Client: A tryptophan stands out in the site I want to cover, on an XRE family transcriptional regulator from the Terrabacteria group.

The target, possibly a single domain: MQFDRNDENYVYGFIGKNVRKYRKAKGLTQAKLAEKANYSKQFISNIENNVHQTFSIGTLWRLSLILEVDMYKLCIEEKKEDEYEEMY

My starting minibinder: SKEEEYLFSLLTHRANLNIQADFLADEMADKSPEFKKLAKKIRKAKPKERQKVLVSFIKEIDKKYSFEERQKIYDRIDERALKLGEKKLKELNQ

Modelled complex:
């Protein structure tokens, strides 16, 4: 089984960037986000930097609630986010 | 061991959202015609396409379910994924 040939890393890169973006928009440090989510600071840092951190769809859900962002927006490329928004 | 921990992380982390998309499809397919269509799309989609279908699935859940219902759905999906990861780790240790 080839673990690295599954293209799952594709979406994880977007999740990390989006978590960082929305966290900064809320004026939260990594430590404060971790505190609110009941995770370690290192866990949040690993997610944001795409450093082989395991996490689940429930983790994504909890982060979306704290960041006050629709959960799906954590999973999309910024350019693709424009595609999901109504242009008109 | 460190190798086992690394393999468990890869199995749970890198496959987790893909496996959870399948579990989401299993959980929701009979809930509406829209979910049935999305479930069929997830199972046939290539990895890059799976991300788009997963996004659509999440948006449909947001539309149709209350906060409490959504939390329960995602908790059940997490539980299924955790059990599979534990099973796979045991298989690697044997």
């Amino acid at each position: 089984m080839q673990f690295d040939r599954n293209d799952e890393n594709y979406v994880y890169g977007f999740i990390g960037k989006n978590v960082r973006k929305y966290r900064k928009a809320k004026g939260l440090t990594q430590a404060k986000l971790a505190e609110k989510a009941n995770y370690s600071k290192q866990f949040i840092s690993n997610i944001e930097n795409n450093v082989h951190q395991t996490f689940s769809i429930g983790t994504l859900w909890r982060l979306s609630l704290i960041l006050e962002v629709d959960m799906y927006k954590l999973c999309i490329e910024e350019k693709k986010e424009d595609e999901y928004e109504e242009m008109y | 061991s460190k190798e086992e921990e690394y393999l468990f992380s890869l199995l749970t982390h890198r496959a987790n959202l893909n496996i959870q998309a399948d579990f989401l499809a299993d959980e929701m397919a009979d809930k509406s015609p829209e979910f049935k269509k999305l479930a069929k799309k997830i199972r046939k989609a290539k990895p890059k396409e799976r991300q788009k279908v997963l996004v659509s699935f999440i948006k449909e859940i947001d539309k149709k379910y209350s906060f409490e219902e959504r939390q329960k759905i995602y908790d059940r999906i997490d539980e299924r994924a955790l059990k599979l990861g534990e099973k796979k780790l045991k298989e690697l240790n044997q």

Consultant: That is the target's Trp61, which lies against binder Phe67 and Arg70. Every structure and binding effect here is computed rather than measured.

Client: In the binder's first helix, His13 hydrogen-bonds to the backbone of target Tyr12 and rests against Thr54. Where does His13→Met land relative to the incumbent, our starting design?

Consultant: Below it in predicted binding, so the start stays. No reliable pose emerges. Methionine cannot offer histidine's hydrogen bonds, which may matter in this starting arrangement.

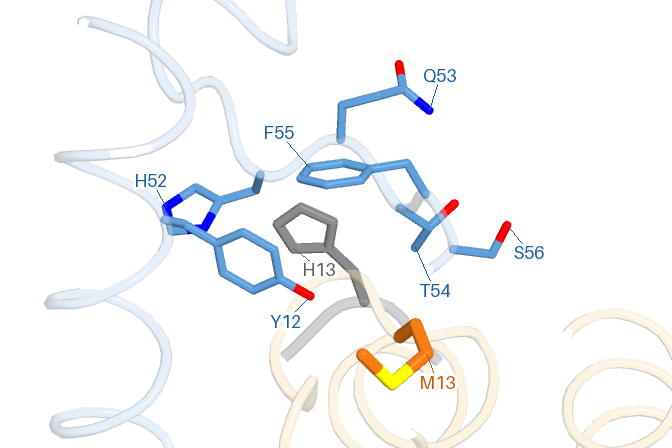
His13→Met near target Tyr12 and Thr54, with the old side chain gray, the new one orange and target residues blue. In every panel, a dashed line is a polar contact in that particular model; the description keeps to bonds found in a majority of the models.

Client: The binder's loop residue Arg14 only grazes target Tyr12. Is Arg14→Gly an upgrade or a downgrade?

Consultant: A predicted upgrade, and the new incumbent. Glycine just brushes target Asn9, so contacts don't explain the gain. Perhaps the loop settles more easily with a flexible residue.

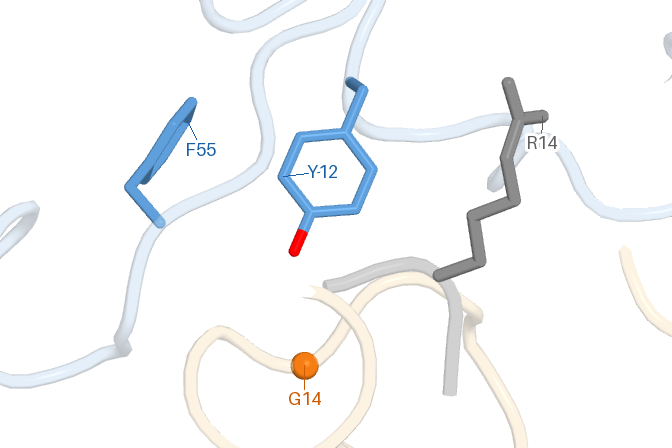
Arg14→Gly near target Tyr12 and Phe55, with the old binder laid onto the new pose.

Client: Ser9, in the binder's first helix, lightly touches target Thr54. Is Ser9→Glu likely to make it stickier?

Consultant: No, predicted binding is about unchanged, and serine stays. Glutamate finds no lasting partner, and there was apparently little to lose.

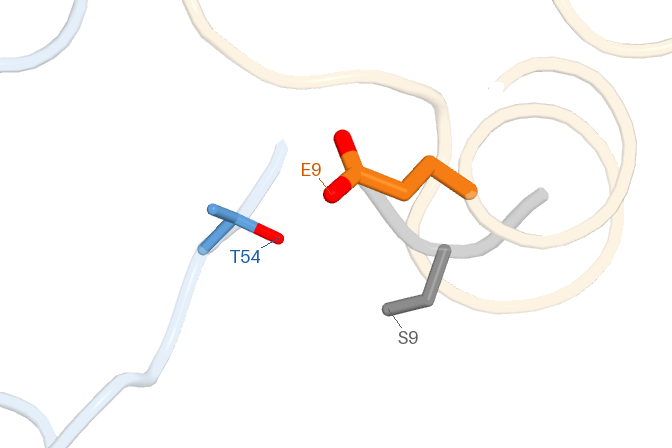
Ser9→Glu beside target Thr54.

Client: Val55, in the binder's fourth helix, nestles against target Tyr72, Cys75 and Ile76. Is binding worse or better with Val55→Ile?

Consultant: Worse, as modelled, so valine stays. Isoleucine keeps those neighbors and reaches target Tyr84, while binder Asn18 meets target Glu8. Added contact doesn't explain a loss, but the extra carbon may crowd a snug spot.

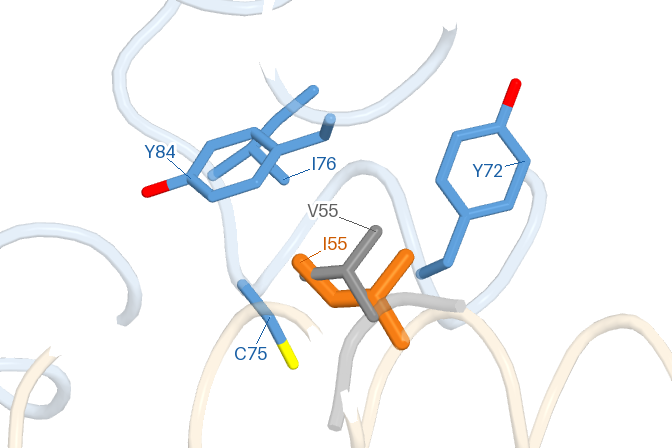
Val55→Ile among target Tyr72, Cys75, Ile76 and Tyr84.

Client: In that helix, binder Lys48 leans on target Tyr10. Where does Lys48→Tyr land?

Consultant: Above the incumbent in the predictions, so it carries forward. The tyrosine touches target Arg5 as well as Tyr10, the pose shifts, and binder Gln20 gains a hydrogen bond to the backbone of target Phe55. An aromatic ring plausibly suits these neighbors better than a flexible, positive chain.

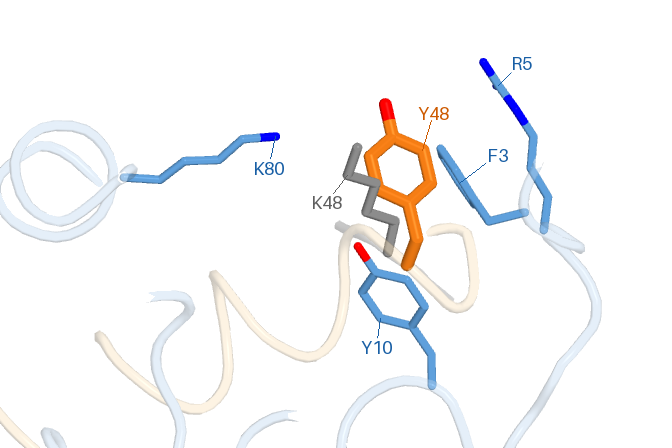
Lys48→Tyr near target Phe3, Arg5 and Tyr10.

Client: Leu17, in the binder's second helix, contacts target Val11, Tyr12 and Phe55, with a backbone hydrogen bond to Tyr12. Binder Ile58, in the fourth, meets target Met71 and Tyr72. Is Leu17→Met + Ile58→Ala an upgrade or a downgrade?

Consultant: A large predicted downgrade, with no dependable pose, so both are dropped. Methionine changes the shape at one hydrophobic patch and alanine probably leaves a gap at the other. Neither can be blamed alone.

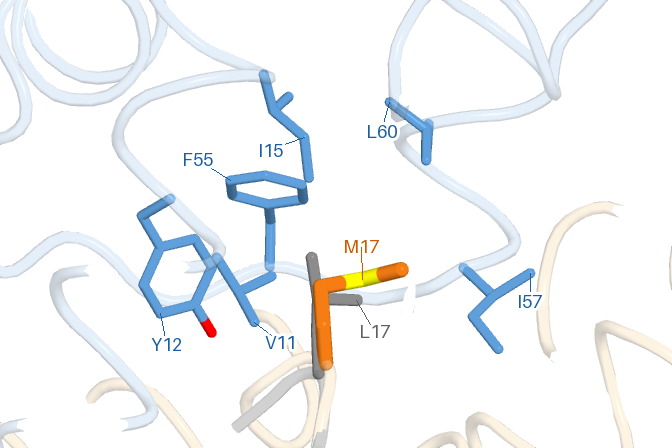
Leu17→Met among target Val11, Tyr12, Phe55 and Ile57.

Client: Gln20, in the binder's second helix, hydrogen-bonds to the backbone of target Phe55 and Ile57 and touches Ser56. Binder Asp62, in the fourth, skims target Tyr72. Is Gln20→Asp + Asp62→Gln likely to be stickier?

Consultant: Yes, it is predicted to be, and both join the incumbent. Asp20 sits against target Ile57 and keeps that backbone bond, while Gln62 hydrogen-bonds to target Asp70. Binder Asn16 now bonds to target Tyr12 and touches Thr54, and binder Leu17 pairs backbones with target Phe55. Shortening position 20 may let the chains approach, and an amide should suit Asp70 better than another acid, but the credit cannot be divided.

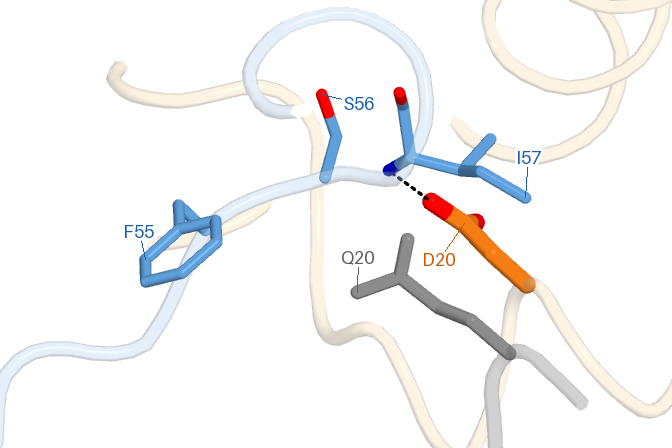
Gln20→Asp beside target Phe55, Ser56 and Ile57.

Client: Binder His13 now rests against target Phe43. Is binding worse or better with His13→Glu?

Consultant: Neither, by prediction, so histidine stays. Glutamate holds no steady contact, and binder Asn16 and Glu34 lose touch with target Thr54 and Tyr88, respectively. Histidine seems dispensable in this pose; methionine was tried in a different background.

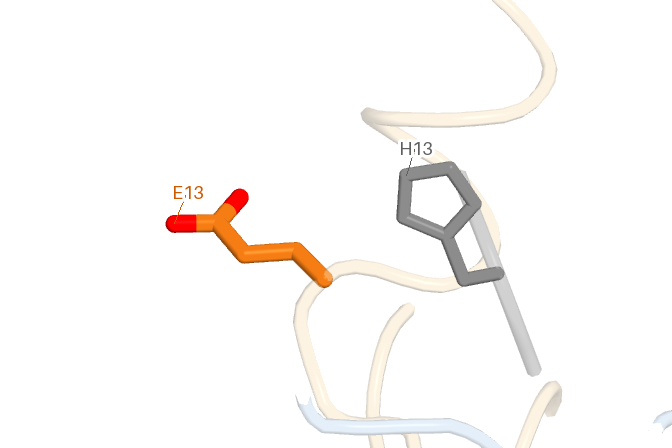
His13→Glu, with the old binder laid onto the new pose and no target residue close enough to draw.

Client: The binder's loop residue Ala15 brushes target Thr54, Phe55 and Ser56. With His13 again starting against target Phe43, where does His13→Glu + Ala15→Gly land?

Consultant: On par in the predictions, and neither is kept. Glu13 touches target Tyr39 and Phe43 and hydrogen-bonds to Ser40. Gly15 makes backbone bonds with target Thr54 and Phe55, as binder Gly14 does with target Ser56. But binder Asn16 loses its Tyr12 bond and Thr54 contact, and Glu34 leaves target Tyr88, so gains and losses may cancel.

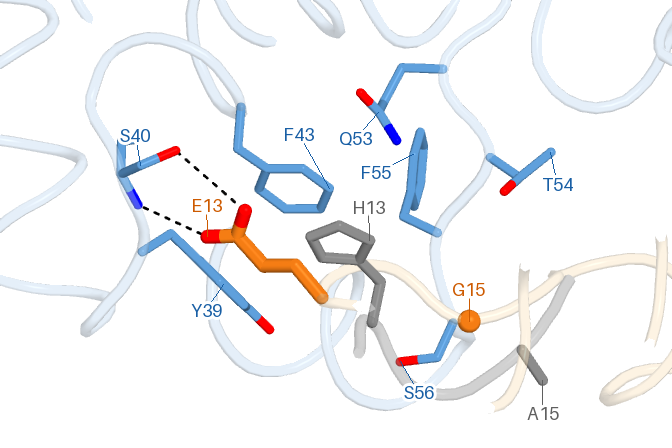
His13→Glu + Ala15→Gly near target Tyr39, Ser40, Phe43, Thr54 and Phe55.

Client: Lys52, in the binder's fourth helix, lies against target Tyr84 and Met87. Is Lys52→Leu an upgrade or a downgrade?

Consultant: Neither; a predicted sideways move, and lysine stays. Leucine keeps the same partners, suggesting lysine's hydrocarbon stem already does the job. Binder Ala15 gains a backbone bond with target Phe55, while binder Ser56 slips off target Met87.

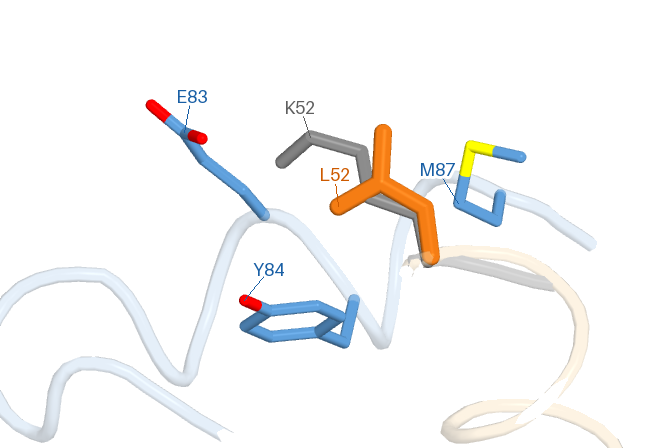
Lys52→Leu beside target Glu83, Tyr84 and Met87.

Client: Asn18, in the binder's second helix, hydrogen-bonds to the backbone of target Glu8. Binder Ser56, in the fourth, bonds to target Tyr84's backbone and touches Met87. Is Asn18→Gly + Ser56→Pro likely to be stickier?

Consultant: No, far less sticky by prediction, so both are discarded. Neither new residue keeps a steady contact. Binder Asn16 and Leu17 also lose their bonds to target Tyr12 and Phe55, respectively, and Leu17 leaves Val11. Both edits remove hydrogen-bonding side chains and can destabilize helices, so either could be responsible.

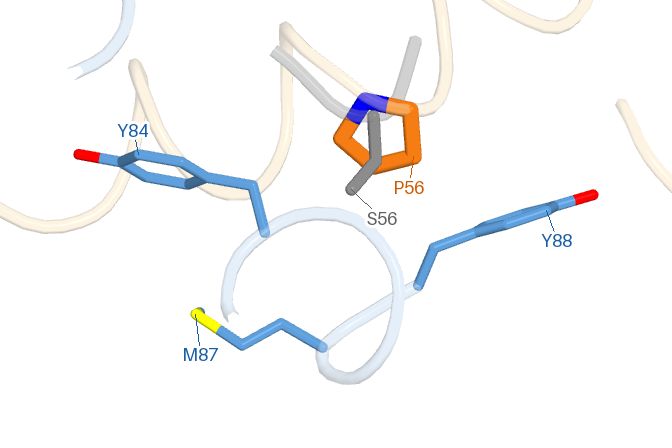
Ser56→Pro near target Tyr84, Met87 and Tyr88.

Client: Back to binder Ala15, loosely touching target Thr54, Phe55 and Ser56. Is binding worse or better with Ala15→Gly alone?

Consultant: Neither, as computed, and alanine stays. The backbone bonds to target Thr54 and Phe55 reappear, while binder Asn16 leaves Thr54. The loop seems merely to trade contacts.

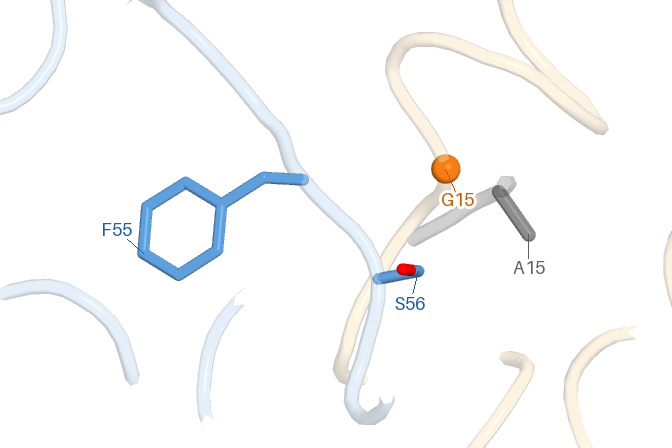
Ala15→Gly beside target Phe55 and Ser56.

Client: Take that same lightly engaged alanine, plus Lys59, which lies along target Tyr72 from the binder's fourth helix. Where does Ala15→Arg + Lys59→Asp land?

Consultant: Far below the incumbent in predicted binding, so neither is kept. Arg15 makes the backbone bonds glycine did, but Asp59 hardly reaches target Tyr72. Binder Glu34, Lys41 and Gln51 lose their links to target Tyr88, Met87's backbone and Tyr84, respectively. A short acid may suit this aromatic, acidic region poorly, though arginine's share is unknown.

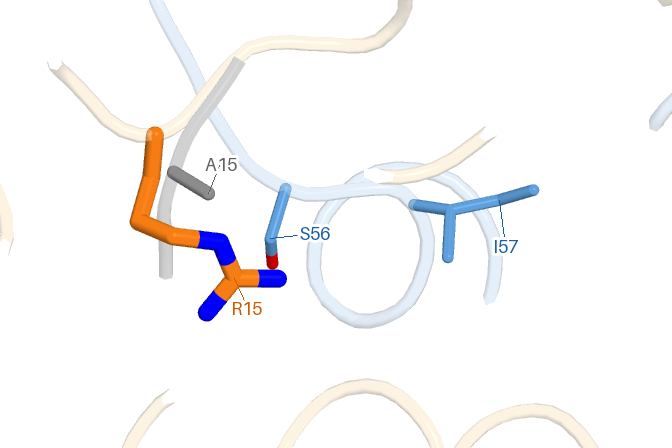
Ala15→Arg near target Ser56 and Ile57.

Client: Pro47, early in the binder's fourth helix, contacts target Asn6, Asp7 and Glu8. Is Pro47→Thr an upgrade or a downgrade?

Consultant: Predicted to be neither, so proline stays. Threonine keeps Asn6 and Asp7 and hydrogen-bonds to target Arg5's backbone. Lost binder contacts with target Met87 and Tyr88 may offset that.

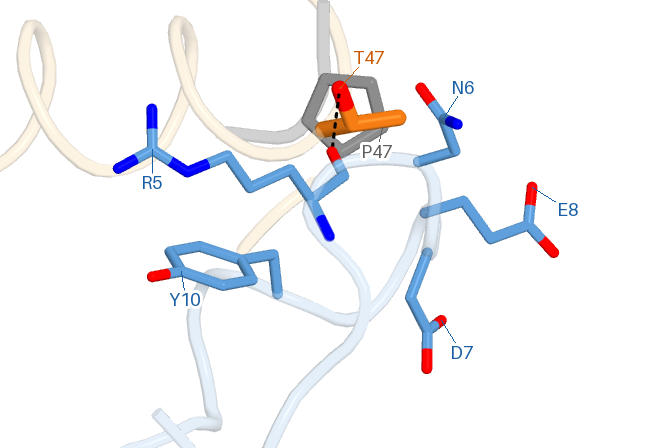
Pro47→Thr near target Arg5, Asn6, Asp7 and Glu8.

Client: Phe8, in the binder's first helix, has no regular target partner. Is Phe8→Lys likely to make it stickier?

Consultant: No, modelled binding is about the same, and phenylalanine stays. Lysine finds no partner either, as fits a position outside the interface. Binder Glu34 leaves target Tyr88 at no evident cost.

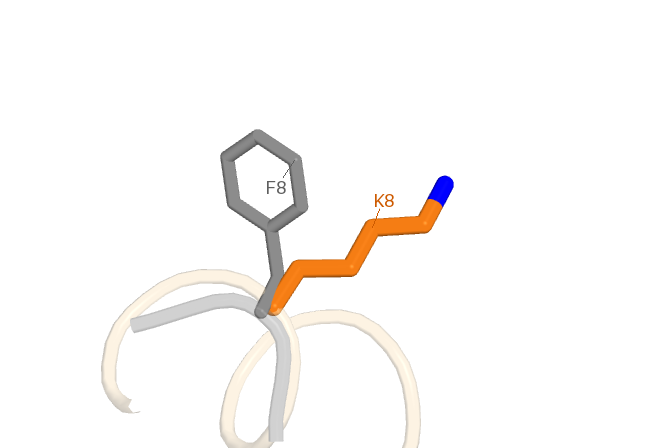
Phe8→Lys, with no target residue close enough to draw.

Client: Glu49, in the binder's fourth helix, also lacks a steady partner. Is binding worse or better with Glu49→Tyr?

Consultant: Neither, in the predictions, so glutamate stays. Tyrosine reaches target Met87, while binder Glu34 again leaves target Tyr88. This peripheral contact seems to add little.

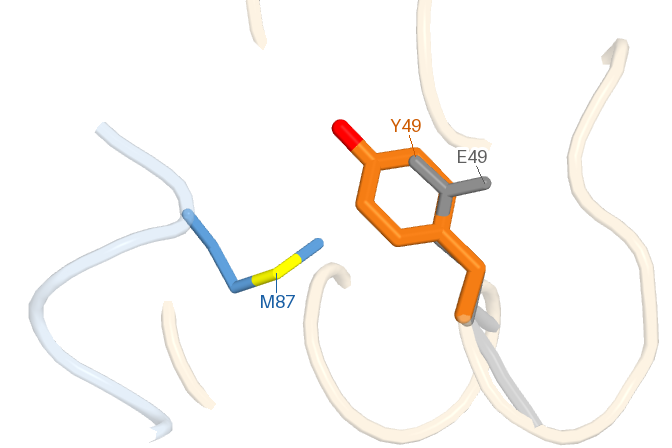
Glu49→Tyr beside target Met87.

Client: Which design comes out best overall?

Consultant: The one carrying Arg14→Gly + Gln20→Asp + Lys48→Tyr + Asp62→Gln. Its predicted binding is far better than the start's, and its interface is modelled with confidence.

Its sequence: SKEEEYLFSLLTHGANLNIDADFLADEMADKSPEFKKLAKKIRKAKPYERQKVLVSFIKEIQKKYSFEERQKIYDRIDERALKLGEKKLKELNQ

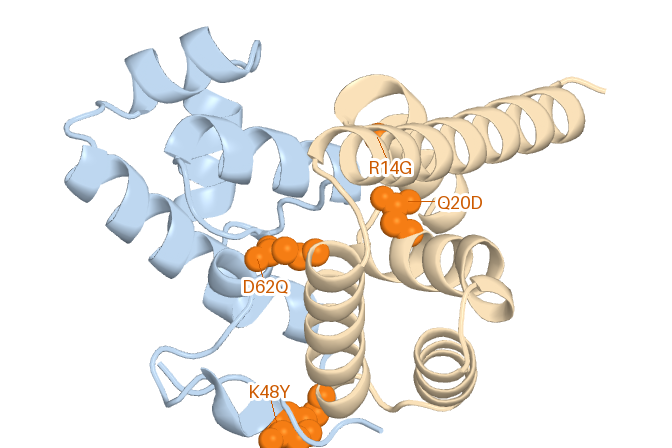
The final complex, with the target pale blue, the binder pale orange and side chains that differ from the start as orange spheres.

Client: So what does this target want from a binder?

Consultant: The predictions favor well-fitted hydrophobic contacts: binder Leu17 against target Val11, Tyr12 and Phe55, and binder Val55 and Ile58 around target Tyr72. Binder Phe67, Arg70 and Tyr74 cover target Trp61, though no variant tests them.

Around that core, they favor an aromatic ring at binder position 48, facing target Arg5 and Tyr10, and glycine at loop position 14. As a pair, they favor a short acid at binder 20 by target Ile57's backbone and an amide at 62 by target Asp70.

They disfavor a bulkier side chain at binder 55 and, in the starting design, methionine at 13. Paired edits also warn against reshaping 17 while shrinking 58, putting helix breakers at 18 and 56, or combining arginine at 15 with aspartate at 59. The substitutions at binder 8, 9, 47, 49 and 52 change little, so an added contact alone is no reason to expect tighter binding.